Editing a nanobody against indolepyruvate oxidoreductase subunit beta

The target is indolepyruvate oxidoreductase subunit beta from Veillonellaceae.

Target sequence, possibly one domain of the protein: MSDVTSVLFVGVGGQGTILASKILTIGLIEHGYDVKMSEVHGMSQRGGSVSTQVRFGKKVYSPIIGEGSADILVSFEEMEAARYARFLKKGGKMVVNTTQIPSLPVLSGACQYPQGIIAELKKHVPVRDLDATKIATDLGNPKSANVVLLGALIEALGLHDIDWKSIIAKTVKPAFVDINLKAFDAGMAAARQ

Starting nanobody, numbered sequentially along the chain: EVQLVESGGGLVQPGGSLTLSCAASGFTSFTGPNAWYRQAPGKKRELVAGIFLFGIAKYMDSVKGRFTISRDNAKNSVYLQMNSLRAEDTAVYYCAREEFVTEENKFPIHWGQGTLVTVSS

The two are predicted to dock like this:
């Protein structure tokens, strides 16, 4: 059994995947894990596909997550979950935001956004889907959707021994601390259901 | 080397049907997105249909309900079933496929040579 946990964050540029992965990394490092992190942008331009790789454990030699190697995929955009599904290991799982922002270059153009993506994914892998954007909007700031998804991720990983709220409070701007703490709690609650 | 080869184009009367095939070779994974594009004389190349992991498909509005994209992973092939063809469907049809270059985390798009479809009475 591997000592290393591999977390792949995917989405569209501007969705705050970097902040979510930074908070995760800080908490893991402070808890004594060895952590390697890398951000990779695809060949796309502004509003295109982005990915961030976070690997942690007792000793980690590389941040790179190969095909079939991720323990968990956190997708900030619905179609990106399907695009990157090939990176999940057998027994891996997904946390998916149901926000729809087209980003696949080979499918760019006037074509309709595909229907039934979440239902199809659930036939193949465990998927926890949520409308993190709506949850964050209802709390008062749609930009906190990344912290909603972080909360869902922490619940899925079972990393409750780390004081994530303290890390959030010291990482986000003071004016946004309260709303991001609520966003985190809402994300954890959504993942429990 | 990676290669995409289209086939199945030809001359067909309005209302007729054709099946286009795209045979892929040299790719390390067949699970990436595949697409059919077309280009009519004097027009820009446009996305017709796309398919990706688990058979999830996307269509341009003007072909929805008439065209069906499908994939056969065992044969490394992608198909476009074209029914109820119209004169405006006349174009060179191109197969496209996203490759994932793992070491660089890059997604270059490869194109086939094209196959001509002519819809004419």

Every structure and every shift in binding described here is a computed prediction, unchecked by experiment.

1. The first edit is N34F, in the nanobody's CDR1 loop. The starting design cannot be placed reliably on the target, so what Asn34 touches is unknown. The edit is expected to help, and this variant becomes the incumbent, the design on which further edits are made. Phe34 has no consistent contact with the target, so contacts do not explain the gain. The ring may instead help support the binding loops.

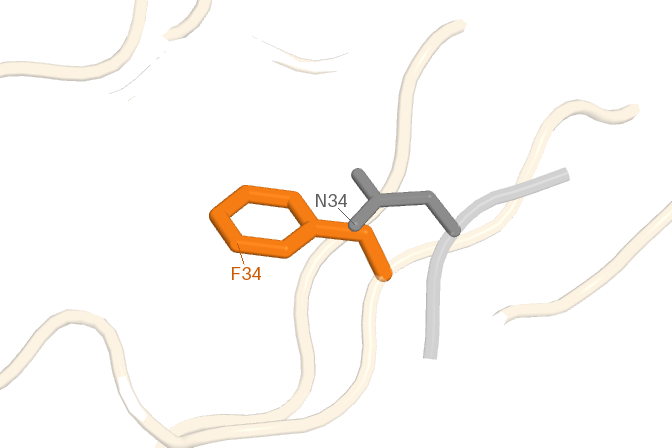
The N34F edit, with the old side chain gray and the new one orange; target residues, blue in close-ups, are too distant to appear here. Each close-up shows one of several predicted models, with close polar atoms joined by dashes; a bond that most other predictions lack is treated as absent in the text.

2. K58Y replaces a CDR2 lysine that rests against the target's Pro114 and lies near its Arg83, another positive charge. The modelled interaction gets stronger, and the edit is kept. Tyr58 touches the target's Met79 as well as Pro114, and the pose shifts, bringing the binder's Phe100 against target Tyr84. The likely benefit is that a repelled charge gives way to a ring suited to these nonpolar neighbors.

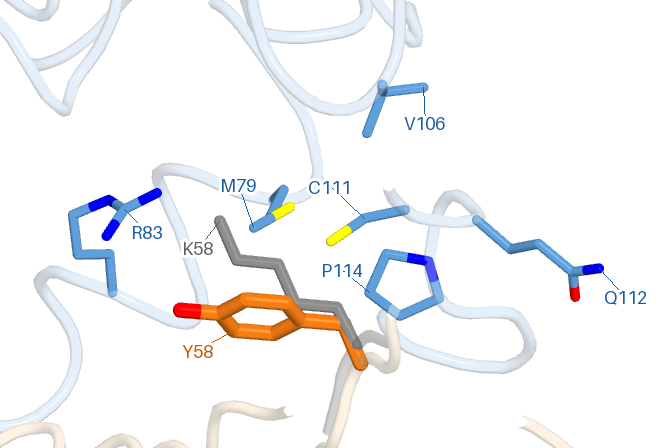
K58Y among target residues including Met79, Arg83 and Pro114.

3. In CDR3, T102E changes a threonine that touches the target's Gln53 and Ile64. The result is far superior by the score and becomes the incumbent. Glu102 retains only the Ile64 contact, but the nanobody settles differently. Its Glu98 forms a salt bridge with target Arg86, while its Arg97 no longer sits near that like charge. Binder Phe100 reaches target Glu67, and binder Asn105 hydrogen-bonds to target Ser38, although framework contacts with target Gln112 are lost. The gain probably comes from this wider rearrangement, since Glu102 forms no salt bridge to the target itself.

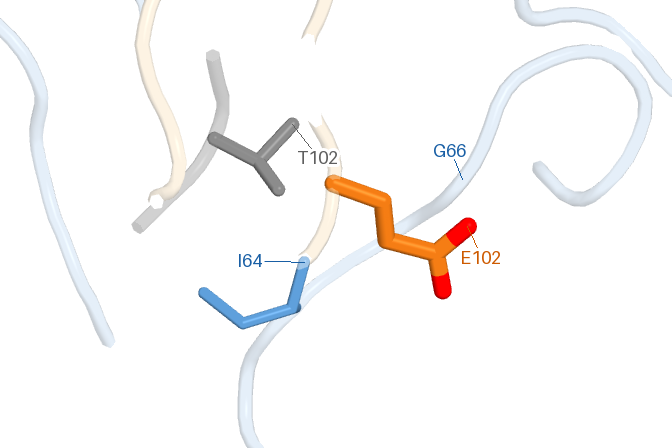
T102E beside target Ile64 and Gly66, with the old binder overlaid on the new pose.

4. This trial pairs S29F in CDR1 with Y59F in CDR2. Ser29 hydrogen-bonds to the target's Glu67, while Tyr59 only grazes its Ala110, Cys111 and Gln112. The modelled interaction is about the same, so the incumbent stays. Phe29 lies against Glu67 without the hydrogen bond, and Phe59 remains peripheral. Binder Ile56 gains contact with target Ala82, but binder Asn105 loses its hydrogen bonds and binder Phe107 leaves target Tyr84. Gains and losses may cancel, though neither edit can be judged alone.

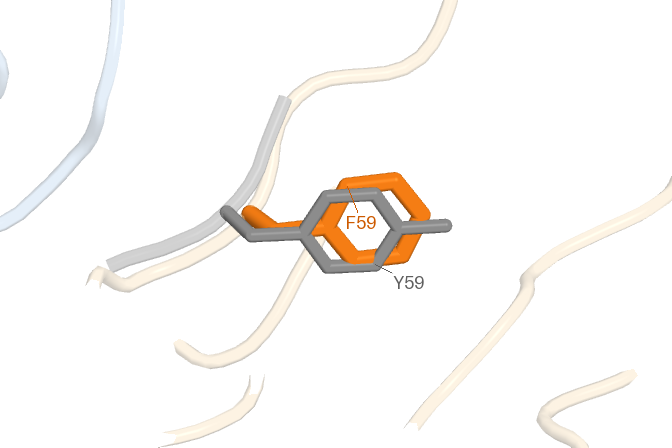
The Y59F edit, with no target residue near enough to draw.

5. F54R puts arginine in place of a CDR2 phenylalanine nestled against the target's Ala85, Leu121 and His124. This is expected to hurt badly, and it is dropped. Arg54 keeps only the contact with His124. Alanine and leucine offer a charged group nothing to pair with, so this helical patch probably needs a hydrophobic side chain to cover it.

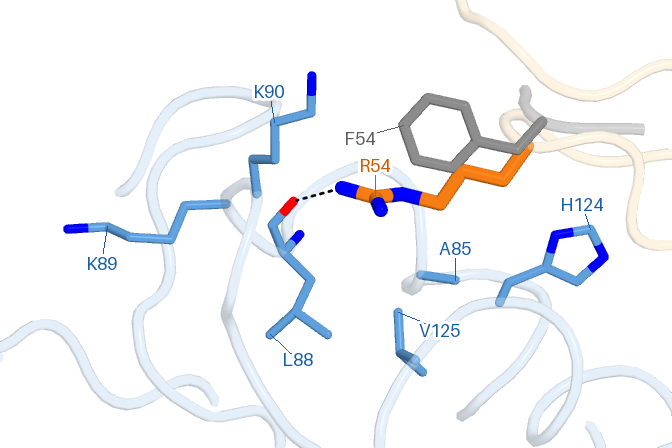
F54R near target Ala85, Lys89, Lys90 and His124, with the old binder overlaid on the new pose.

6. E98Q removes the charge from the CDR3 glutamate that forms a salt bridge with target Arg86. The variant is inferior by the score and is set aside. Gln98 still reaches Arg86, but through a hydrogen bond involving the backbone. New contacts from the binder's Ile56 and Lys64 do not make up the difference. Since glutamine and glutamate are nearly the same size, the negative charge is probably what matters.

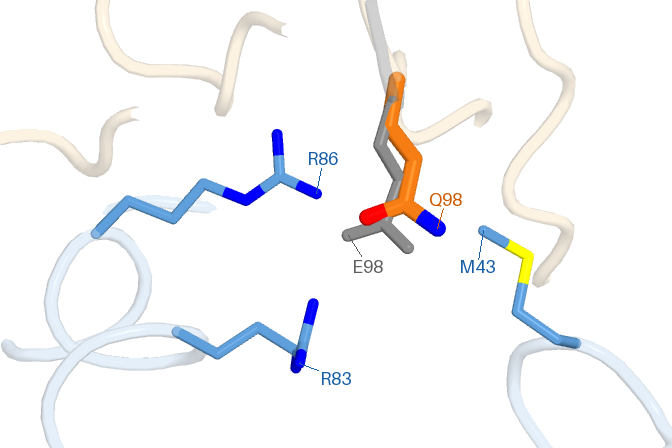
E98Q with the target's Met43, Arg83 and Arg86.

7. Nearby in CDR3, F100L exchanges the ring lying against the target's Glu67 and Phe87 for a branched side chain. The modelled interaction gets weaker, so Phe100 stays. Leu100 holds on to Phe87 but misses Glu67. Target Arg86 also loses its contact with binder Pro33 and its salt bridge with binder Glu98. Hydrophobicity alone seems insufficient here, and the broad ring may help seat the surrounding loops.

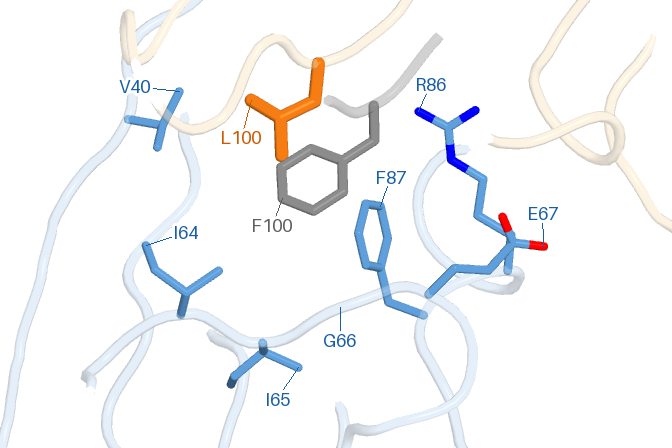
F100L among target residues including Ile64, Glu67, Arg86 and Phe87.

8. T31L alters a CDR1 threonine that hydrogen-bonds to target Glu67. By the score there is little difference, and the incumbent is retained. Leu31 gives up the hydrogen bond and leans on target Arg86, while binder Asp61 loses touch with target Ala110. Nonpolar contact along the arginine may roughly repay the lost polar interaction.

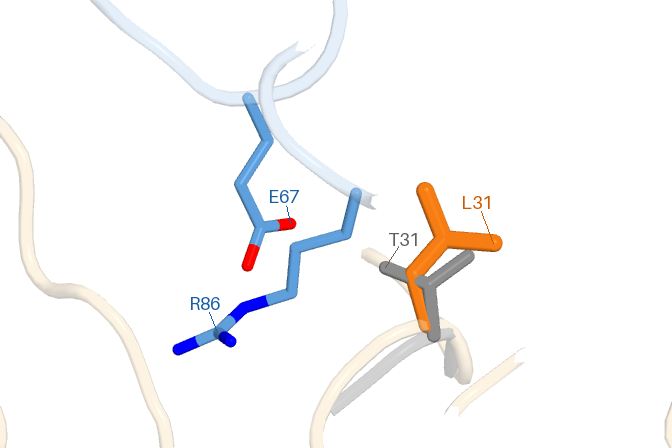
T31L beside the target's Glu67 and Arg86.

9. F100N returns to the CDR3 ring that meets target Glu67 and Phe87, this time with a small polar residue. The variant is far inferior by the score and is discarded. Asn100 merely brushes the target's Val40, Ser51, Arg86 and Phe87. Despite new contacts elsewhere, the binder loses its Glu98 salt bridge and its Asn105 hydrogen bonds. The order of phenylalanine, then leucine, then asparagine suggests that both size and nonpolar character count here.

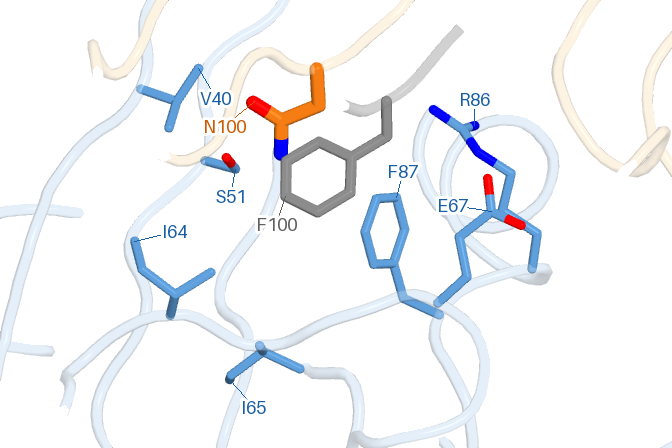
F100N with target residues including Val40, Ser51, Arg86 and Phe87.

10. G32E adds an acidic side chain to a CDR1 glycine that only skims target Arg86. The modelled interaction gets much weaker, and the glycine is kept. Glu32 does form a salt bridge with Arg86, but it also lands near the target's negatively charged Glu67. Binder Phe100 loses contact with Glu67 and binder Asn105 loses its bond to target Ser38, although binder Glu98 gains a salt bridge with target Arg46. Repulsion and crowding plausibly outweigh the new charge pairs, and the loop may also need glycine's flexibility.

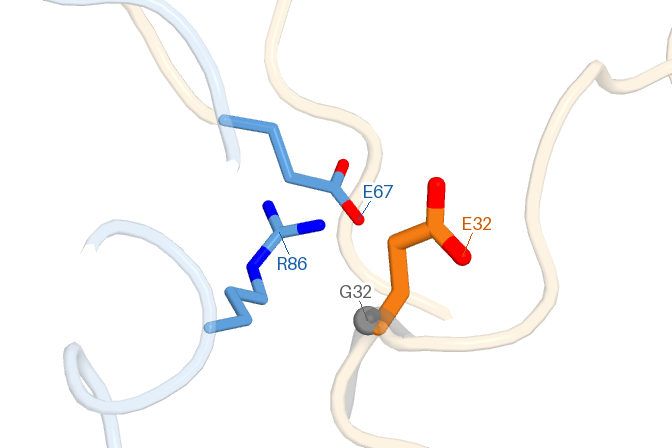
G32E with target Glu67 and Arg86.

11. At the next CDR1 position, P33Y replaces a proline resting on target Arg86. The edit is expected to hurt and is not carried forward. Although larger, Tyr33 makes only glancing contact with that arginine. Proline's compact ring probably fits better, and its restricted backbone may help hold the loop in shape.

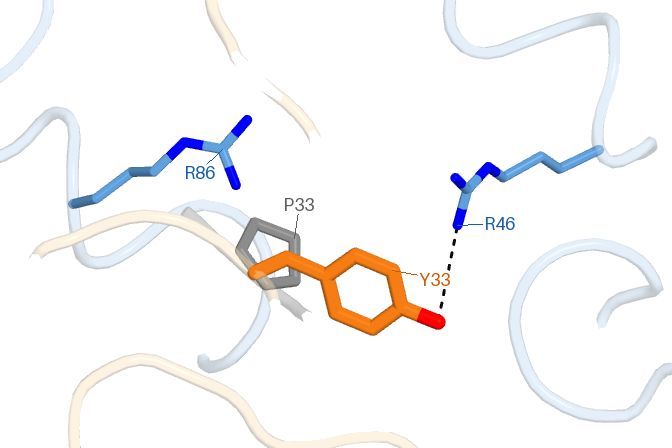
P33Y near the target's Arg46 and Arg86.

12. F30N in CDR1 and F107L in CDR3 come together. Phe30 has no lasting contact with the target, whereas Phe107 sits against the target's Val40, Tyr84 and Phe87. The pair is superior by the score, and both edits enter the incumbent. Asn30 likewise finds no steady partner, Leu107 keeps Val40 and Tyr84, and binder Phe100 now also touches target Gly66. A smaller residue at 107 may let CDR3 settle, or a polar one may suit position 30, but the trial cannot separate their effects.

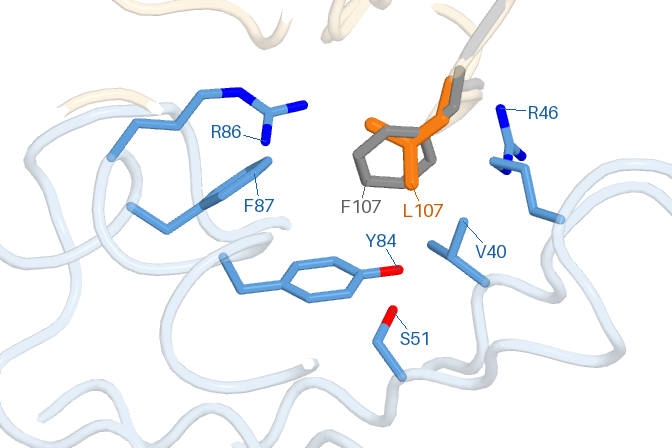
F107L among target residues including Val40, Tyr84 and Phe87.

13. F52I changes a CDR2 phenylalanine that spans Met79, Ala82 and Arg83 on a target helix. Compared with the new incumbent, the modelled interaction gets weaker, so the edit is dropped. Ile52 touches Ala82 and Arg83 but no longer Met79. The binder's Leu53 and Phe54 pick up contacts with target Ala85 and Glu120, respectively, yet these apparently cannot replace the ring's reach across the helix.

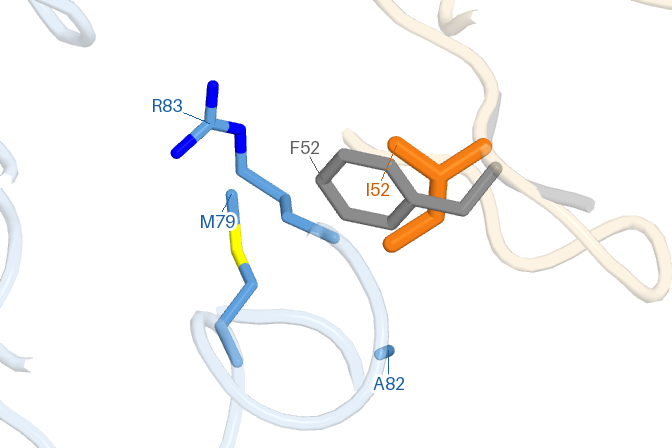
F52I beside target Met79, Ala82 and Arg83.

14. L53Q puts an amide on the neighboring CDR2 position, where leucine lies against target Arg86. It is expected to make little difference, and the incumbent keeps Leu53. Gln53 preserves the contact and adds a hydrogen bond to the arginine's backbone, while binder Phe100 gains target Val40. The new bond may only repay the cost of taking the amide out of water.

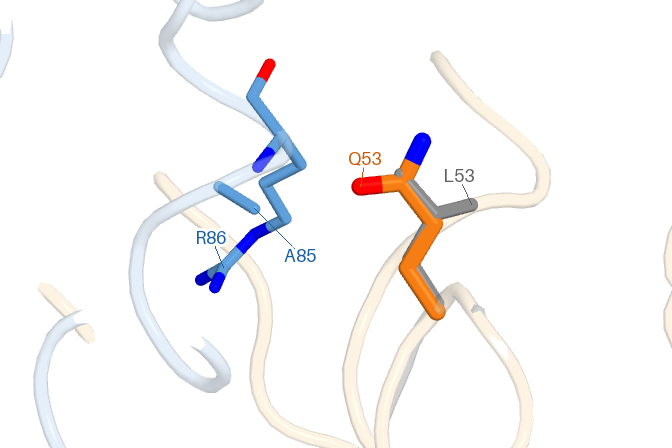
L53Q with the target's Ala85 and Arg86.

15. F52D swaps the CDR2 ring covering target Met79, Ala82 and Arg83 for a short acidic side chain. By the score this is far inferior, and the incumbent stands. Asp52 scarcely reaches Ala82 and Arg83, loses Met79 and forms no salt bridge with the arginine. A new contact between binder Ile109 and target Met43 does not rescue it. Together with F52I, this suggests that the penalty grows as nonpolar surface is removed.

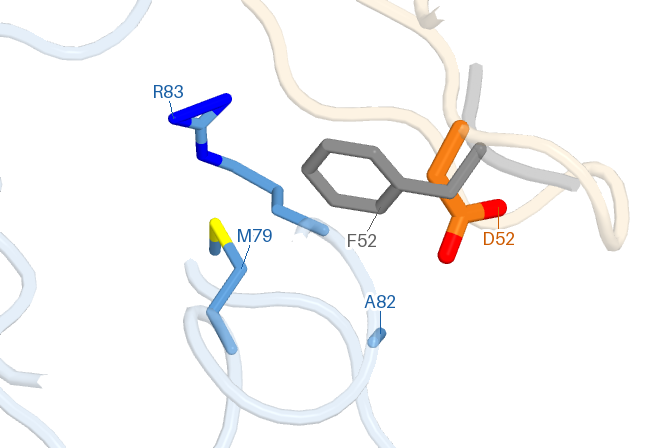
F52D beside target Met79, Ala82 and Arg83.

The best design overall is the incumbent from trial 12, carrying F30N, N34F, K58Y, T102E and F107L. It is far superior to the start by the score, and its interface is predicted with confidence.

Final nanobody: EVQLVESGGGLVQPGGSLTLSCAASGFTSNTGPFAWYRQAPGKKRELVAGIFLFGIAYYMDSVKGRFTISRDNAKNSVYLQMNSLRAEDTAVYYCAREEFVEEENKLPIHWGQGTLVTVSS

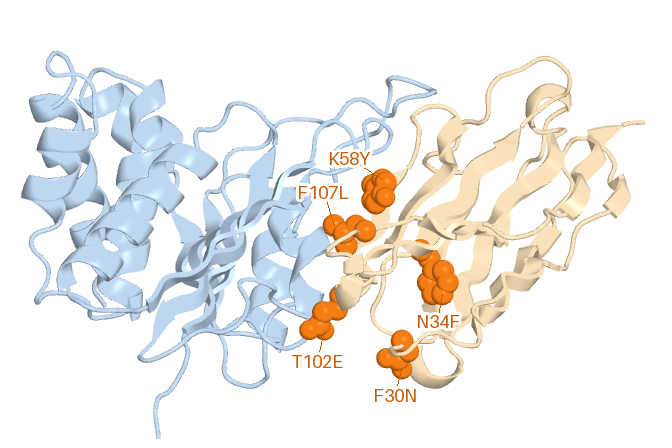
The final complex, with the target pale blue, the binder pale orange and side chains that differ from the start as orange spheres.

For this target, the predictions favor a binder that covers the helical surface with aromatic side chains from CDR2. Binder Phe52 spans target Met79, Ala82 and Arg83, binder Phe54 covers target Ala85, Leu121 and His124, and binder Tyr58 meets target Met79 and Pro114. The charged residue tried at each of these positions fares worse than the ring.

In CDR3, they favor a negative charge at 98 to pair with target Arg86, and a large nonpolar ring at 100 against target Glu67 and Phe87. Glutamate is preferred to threonine at 102, apparently through its effect on the pose. Binder Asn105 supplies hydrogen bonds to target Ser38 and Gln53, and leucine at 107 is enough to reach target Val40 and Tyr84.

In CDR1, the predictions favor keeping the compact Gly32 and Pro33 beside target Arg86, with phenylalanine at 34. Binder positions 31 and 53 accept both the polar and the nonpolar residues tried. The edits to avoid are those that shrink the rings at 52 and 100, put charge on the hydrophobic patches, neutralize Glu98, or gain a salt bridge by placing an acid beside the target's Glu67.